The target was a transmembrane protein from Alphaproteobacteria, possibly just one domain of it.

Target sequence: MTAKLIPAILCAVFASPAFAQSMTPMRGEITSFSEDFAVRVYPHNPYRHRIEVSVRVYDENFKPVAARVTPQTMVLGSNASRSVIVSVGFGDSKMRRVRVCTESIPFPDQKTRIMAQICGRFIARRAR

Starting minibinder sequence: MEIEEGAEIRIIIIEKNEEDARKGARKVMKELGIDGKKYKLKLRETEKYDDDTKIYLFVVEKN

Predicted complex (target, then binder):
């Protein structure tokens, strides 16, 4: 009985490091054998209030990239995370570099309009 | 081709002047738990929004 209670206490300690991050992973490499590649990311709400988060995809110059994002918009309670799948086509290229960004309004009740855009970088290579 | 390193944290603010925009960006850094001793805000771009306000783009950089 005592050993099972100790692991439960340790799990609560692990929750603390996630407060500072708004998405994981923040970088990655993907090899795909098809015309598309996919990335799984986990947007995270580090704030004490619920937020609406959108996930959008950009190229290296922050120009929009056509992507299927599922779900694209979500509401996250404080300290919550959710799994999001991003799918992007290679088009005529065998390699793509993309940014996957979480976008949110940190202080929705304030007059000052502020958006936080937190972006990871991903490189995808088409194997064939 | 080598993978370029780096996550990017961007804070986009519509304000009347840079000083007020930077105050808002510091507030976001604090709420995200980003250590102000290890990181700084760099103003990367400014763009006109309307007659009285501009769009300020800050990026969080390591000192």
């Amino acid at each position: 009985m005592t050993a099972k209670l100790i692991p439960a206490i340790l799990c609560a300690v692990f929750a603390s490091p996630a407060f500072a991050q708004s998405m994981t992973p923040m970088r990655g490499e993907i090899t795909s054998f098809s015309e598309d590649f996919a990335v799984r990311v986990y947007p995270h709400n580090p704030y004490r209030h619920r937020i609406e988060v959108s996930v959008r995809v950009y190229d290296e110059n922050f120009k929009p990239v056509a992507a299927r994002v599922t779900p694209q918009t979500m509401v996250l309670g404080s300290n919550a995370s959710r799994s999001v799948i991003v799918s992007v086509g290679f088009g005529d290229s065998k390699m793509r570099r993309v940014r996957v960004c979480t976008e949110s309004i940190p202080f929705p009740d304030q007059k000052t309009r502020i958006m936080a855009q937190i972006c990871g970088r991903f490189i995808a290579r088409r194997a064939r | 081709m080598e993978i370029e390193e780096g996550a990017e944290i961007r804070i986009i603010i519509i304000e009347k002047n840079e000083e007020d925009a930077r105050k808002g960006a510091r507030k976001v850094m604090k709420e995200l738990g980003i250590d102000g001793k290890k990181y700084k805000l760099k103003l990367r771009e400014t763009e006109k929004y309307d007659d009285d306000t501009k769009i300020y783009l800050f990026v969080v950089e390591k000192n």

All structures and binding outcomes here were predicted from modelled interfaces, and none was measured.

The first mutant was M1R/V28I/E31R. The binder's M1, in a loop, had no steady partner, while in its helix V28 lay against the target's P106, F107 and I114, and E31 against the target's Y47 and F107. The combination was predicted to weaken binding greatly relative to the starting design, and it was dropped. R1 only grazed target A18, I28 kept just target I114, and R31 just target Y47. Binder E4 gained target R27, but K27 lost target F107 and Q110, and I12 lost target Q117. Loosening of the helix around the target's F107 was a likely cause, though no single mutation could be blamed.

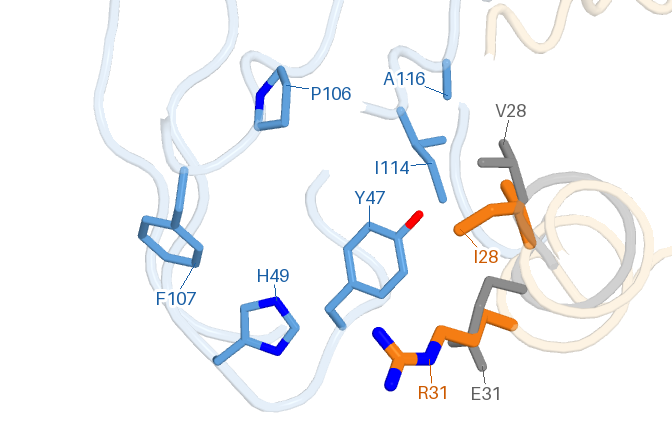
V28I and E31R near target Y47, P106, F107 and I114, with old side chains gray, new ones orange and target residues blue. The close-ups each come from a single predicted structure, whose polar contacts are dashed; the discussion ignores those that don't recur across predictions.

K27Q/E31A changed two helix residues of the starting design. K27 had rested on target F107 and hydrogen-bonded to target Q110, while E31 had met target Y47 and F107. This mutant outperformed the start in silico and became the running best. Both new residues kept their aromatic partners, although Q27 lacked the hydrogen bond. With no contact gained, the benefit may have come from placing uncharged side chains against the rings, since partly burying a charge costs energy.

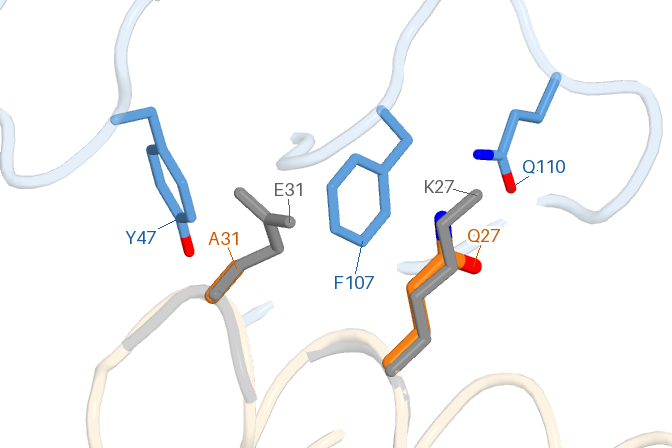
K27Q and E31A beside target Y47, F107 and Q110.

E8D/I12F/I14T altered the binder's first strand, where these positions paired through the backbone with target C119, M115 and R113, respectively. E8 also touched target F62 and formed a salt bridge with target R99, I12 lay against target M115 and Q117, and I14 against target R113. The set was predicted to be advantageous and was carried forward. Strand pairing held, and D8 bridged to both R99 and R121 of the target. F12 kept the same partners, while T14 retained only its backbone bond. Binder G6 and Q27 gained hydrogen bonds to target R121 and Q110, respectively, as A7 and V28 lost some packing. The added salt bridge or the broad ring of F12 could have helped, but their effects were not separated.

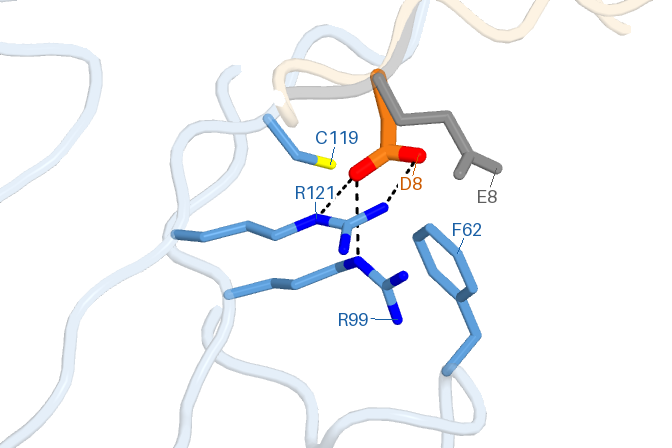
E8D among target F62, R99, C119 and R121.

In E5W/F12V, the loop residue E5 had only brushed target R27, whereas F12 had covered target M115 and Q117. The mutant underperformed the running best in silico. W5 settled against target R27, and V12 kept target M115 but no longer reached Q117. Valine may have been too small to cover this stretch of strand, or the bulky tryptophan may have carried a cost of its own.

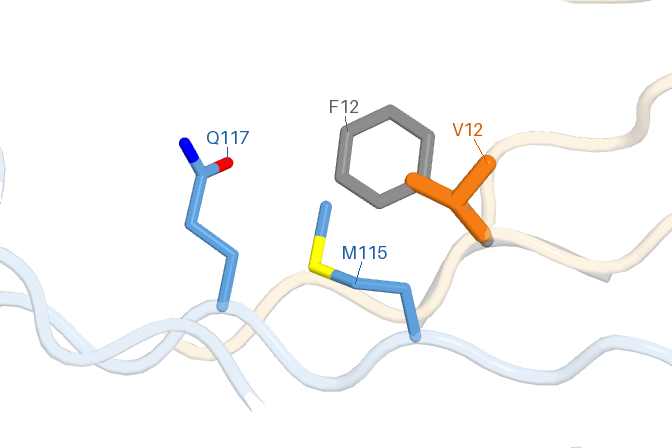
F12V next to target M115 and Q117.

A7W/I11M replaced two residues with only faint contacts, A7 in the loop near target M26 and C119, and I11 in the strand near target I114 and M115. The pair was predicted to be tolerated, and the running best stood. W7 packed against target Q21 and M26, and M11 remained marginal. Binder D8 gained packing with target C119, while E4 lost target M26, so the tryptophan may largely have traded one loop contact for another.

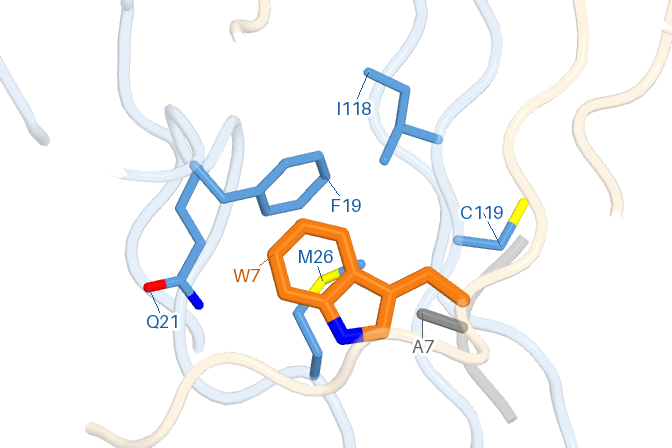
A7W with target F19, Q21, M26, I118 and C119.

I9F/R10F changed the middle of the first strand. I9 had touched target I118, and R10 had lain along target F62 and Q117, hydrogen-bonding to the latter through both backbone and side chain. The double mutation was predicted to be damaging. Both phenylalanines kept the packing partners and the backbone bond survived, but the side-chain bond to target Q117 was gone. Phenylalanine has no polar group to supply it, which could explain the result, as could crowding by the larger F9.

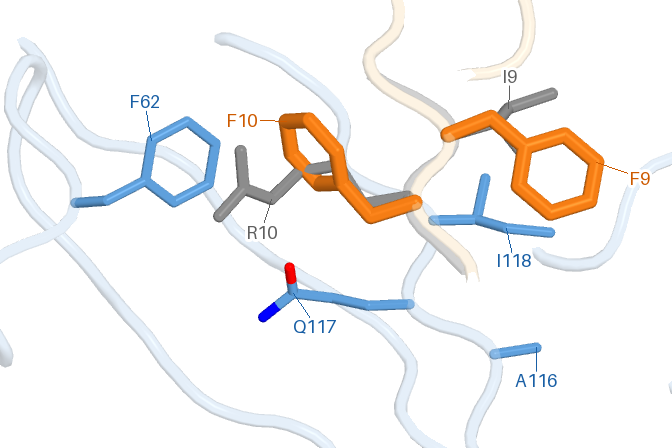
I9F and R10F alongside target F62, A116, Q117 and I118.

R10Q/Q27E/A31Q replaced the same arginine together with two helix residues, Q27, which had contacted target F107 and Q110, and A31, which had sat against target Y47 and F107. In silico, it underperformed the running best by a wide margin. Q10 still hydrogen-bonded to target Q117 but no longer packed against it, E27 lost the bond to target Q110, and Q31 kept both rings. Binder L32 lost target Y47 and E4 lost target M26, although V28 regained target P106 and F107. A shorter side chain at position 10, a charge at 27 and extra bulk at 31 were all plausible contributors.

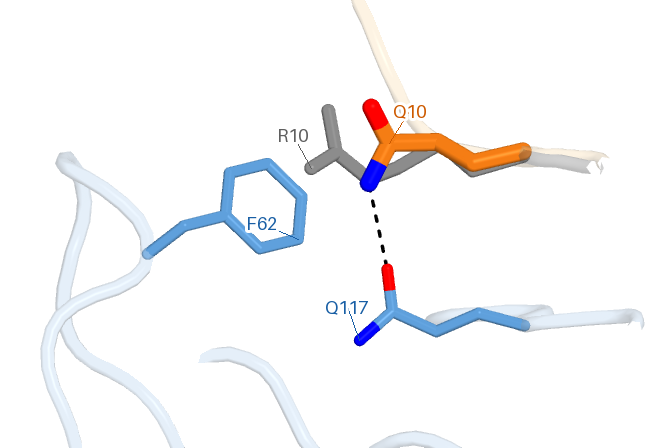
R10Q beside target F62 and Q117.

D8E/I9V lengthened the acid that had bridged to target R99 and R121 and trimmed the residue resting on target I118. Predicted binding was essentially unchanged, and neither mutation was kept. E8 retained the bridge to target R99 alone, V9 still reached target I118, and binder A7 regained target M26. The bridge to target R121 therefore seemed dispensable, a reason not to credit the earlier gain to E8D alone.

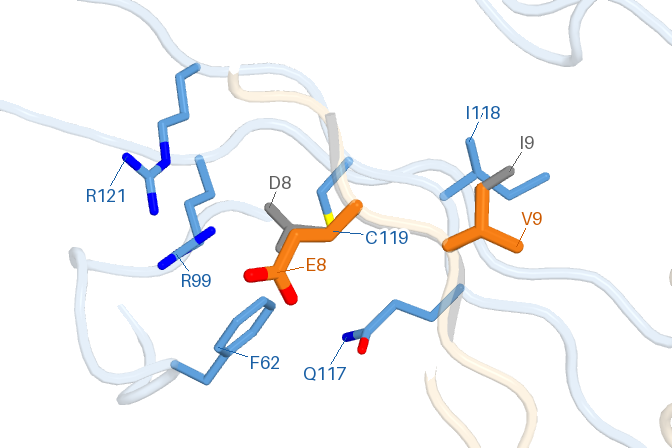
D8E and I9V near target F62, R99, I118, C119 and R121.

M1N/A7V lay in the binder's N-terminal loop, where M1 had by now come to rest on target A20 and A7 only skimmed target M26 and C119. The pair was predicted to strengthen binding and joined the running best. N1 formed a backbone hydrogen bond with target P17, and V7 packed against target M26. The binder's I3, I9 and I34 also gathered around target F19. Sheltering that ring among aliphatic side chains was a likely source of the gain, though which mutation brought it about was unclear.

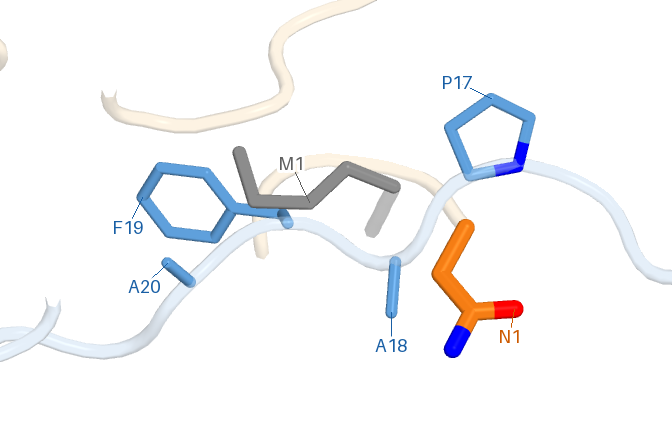
M1N with target P17, A18, F19 and A20.

L32E/G33M changed the end of the helix and the adjoining loop. L32 had nestled against target P46, Y47 and I118 with a backbone bond to target A20, and G33 had lightly touched target P17, A18 and F19. These mutations were predicted to weaken binding. E32 kept target I118 but otherwise turned to hydrogen bonds with target Q21 and S22, and M33 found no steady partner. The isoleucine cluster around target F19 dispersed. The new polar bonds apparently did not repay the lost hydrophobic packing, and removing glycine may also have strained the loop.

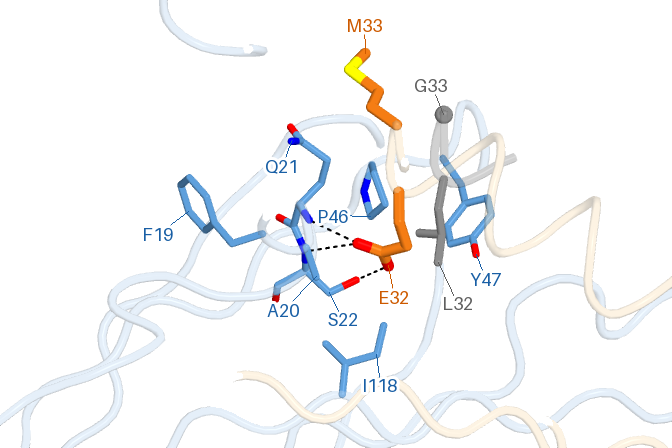
L32E and G33M among target F19, Q21, S22, P46, Y47 and I118.

For E4Q/F12Y, the prior contacts were E4 with target R27 and F12 with target M115 and Q117. The mutant performed on a par with the running best in silico and was set aside. Q4 only grazed target Q21 and M26, while Y12 preserved the ring's contacts and added a hydrogen bond to target Q117. That bond may have been worth little more than the bonds to water it replaced, or the lost loop contact may have offset it.

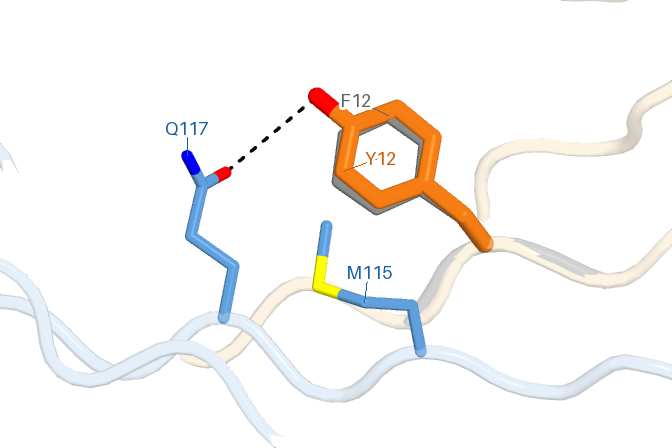
F12Y beside target M115 and Q117.

E4P/I13V again replaced the loop glutamate lying on target R27, and shortened the strand isoleucine touching target I114. Together they were predicted to be tolerated, without displacing the running best. P4 lay against target F19 instead, and V13 still met target I114. The loop seemed able to exchange partners, and the extra methyl group of I13 appeared to add little.

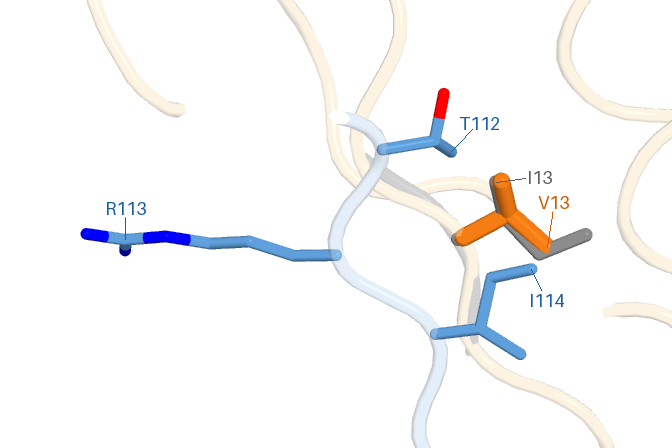
I13V near target T112, R113 and I114.

In E5P/Y49D, E5 had no steady contact, and Y49, on the binder's second strand, had hydrogen-bonded to target R113. The predicted effect was neutral, so the running best remained. P5 barely reached target R27, and D49 formed a salt bridge with target R113. One polar interaction with this arginine apparently served about as well as another.

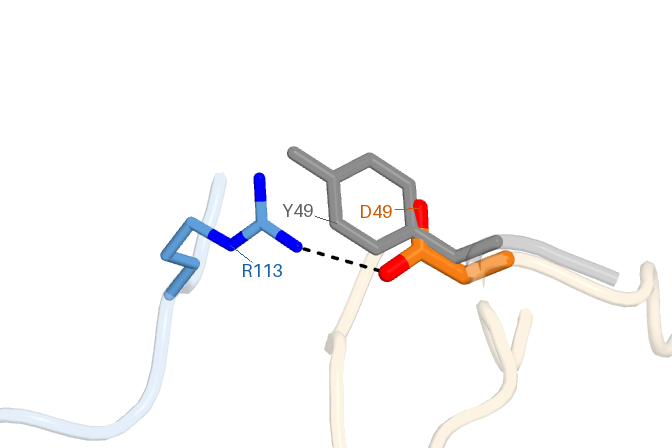
Y49D with target R113.

I13V/K40H paired the same trimming beside target I114 with a change to K40, a second-strand residue that had no steady target contact. This mutant roughly matched the running best in silico and was not retained. V13 kept target I114 and H40 stayed uninvolved, supporting the idea that valine sufficed at position 13.

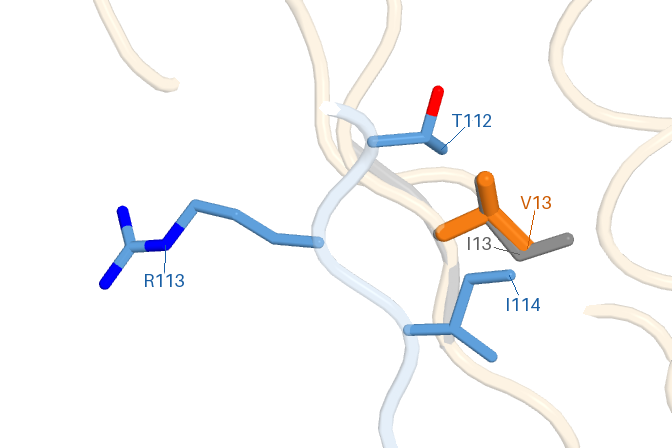
I13V alongside target T112, R113 and I114.

F12I/I13P changed strand neighbours that had lain against target M115 and Q117, and against target I114, respectively. It was predicted to be tolerated, leaving the running best in place. I12 kept its backbone bond and packing with target M115 but lost Q117, and P13 still touched target I114. Binder V28 gained target P106, F107 and I114, while Q27, L32 and Y49 lost contacts with target Q110, P46 and R113, respectively. Proline usually disrupts strands, so the repacking of V28 may have compensated. The result also showed that a ring at position 12 was not essential in the model.

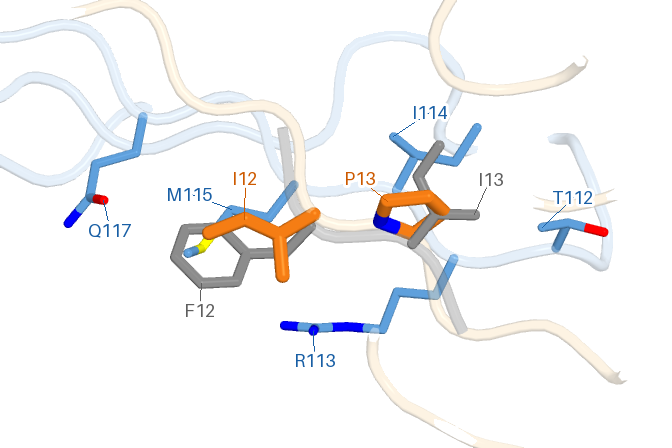
F12I and I13P next to target R113, I114, M115 and Q117.

R10Q/I13Y replaced the arginine that had spanned target F62 and Q117 and enlarged the residue against target I114. The pair was predicted to be severely damaging. The binder could not be placed reliably on the target, so there were no contacts to explain the result. R10Q had now appeared in two large losses, which cast suspicion on it, though tyrosine might also have been too large at position 13.

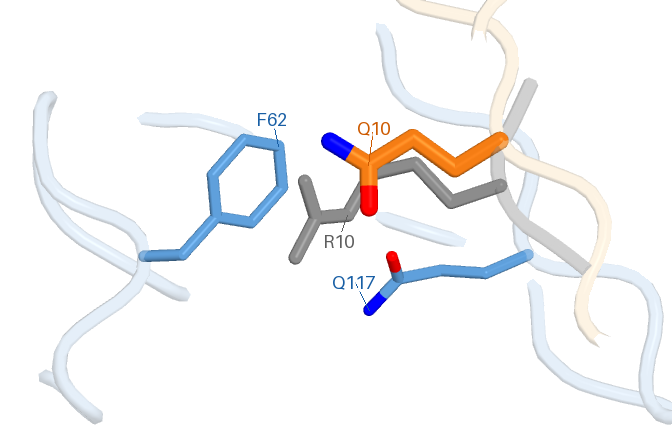
R10Q with target F62 and Q117.

In N1H/Y49F, N1 had made a backbone bond with target P17, and Y49 a hydrogen bond with target R113. Predicted binding hardly moved, and the mutations were not adopted. H1 only brushed target P17, and F49 packed against target R113 without bonding to it. Neither hydrogen bond appeared crucial, consistent with the earlier loop gain having come from hydrophobic packing.

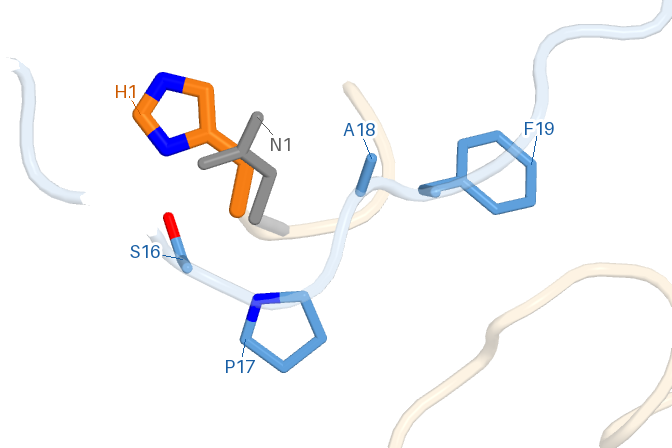
N1H near target S16, P17, A18 and F19.

E4Q/I11V changed E4, which had lain on target R27, and I11, which had scarcely touched target I114 and M115. The mutant was level with the running best in silico and did not replace it. Q4 grazed target M26 and R27, V11 stayed peripheral, and binder Y49 lost its bond to target R113. These contacts probably contributed little.

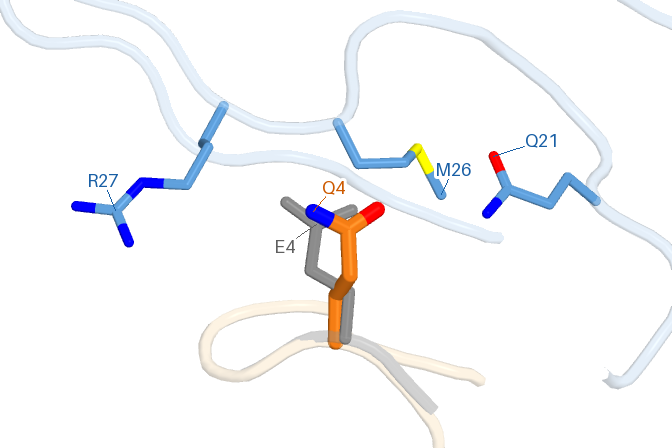
E4Q beside target Q21, M26 and R27.

The overall best design carried M1N/A7V/E8D/I12F/I14T/K27Q/E31A. It far outperformed the starting design in silico, and its interface was predicted with confidence.

Final sequence: NEIEEGVDIRIFITEKNEEDARKGARQVMKALGIDGKKYKLKLRETEKYDDDTKIYLFVVEKN

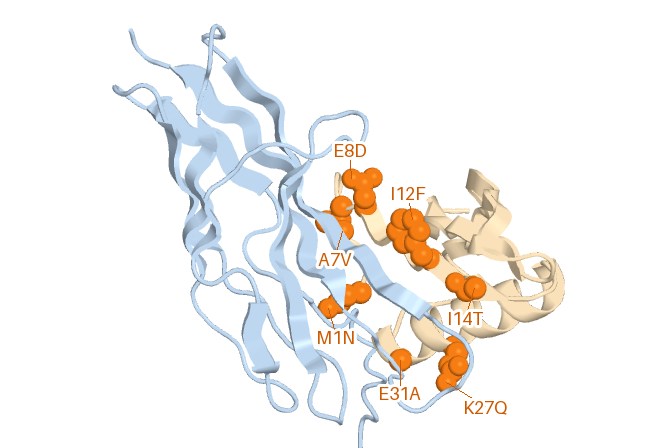
The whole final complex, with the target pale blue, the binder pale orange and side chains that differ from the start as orange spheres.

The predictions favored a binder whose positions 8, 10, 12 and 14 paired through the backbone with target C119, Q117, M115 and R113. Along that strand, they supported an acid at 8 facing target R99, isoleucine or valine at 9 and 13 against target I118 and I114, and arginine at 10 across target F62 and Q117. Position 12 accepted phenylalanine, tyrosine or isoleucine. In the helix, they favored neutral Q27 and small A31 together by the target's aromatic rings, and leucine at 32 against target P46, Y47 and I118. Hydrophobic cover for target F19 and M26 from binder positions 3, 7, 9 and 34 also accompanied a predicted gain, while positions 4, 11, 40 and 49 were permissive. The changes to avoid, each seen only in combination, were replacing R10, putting arginine or glutamine at 31, and disturbing L32 and G33 with charge and bulk.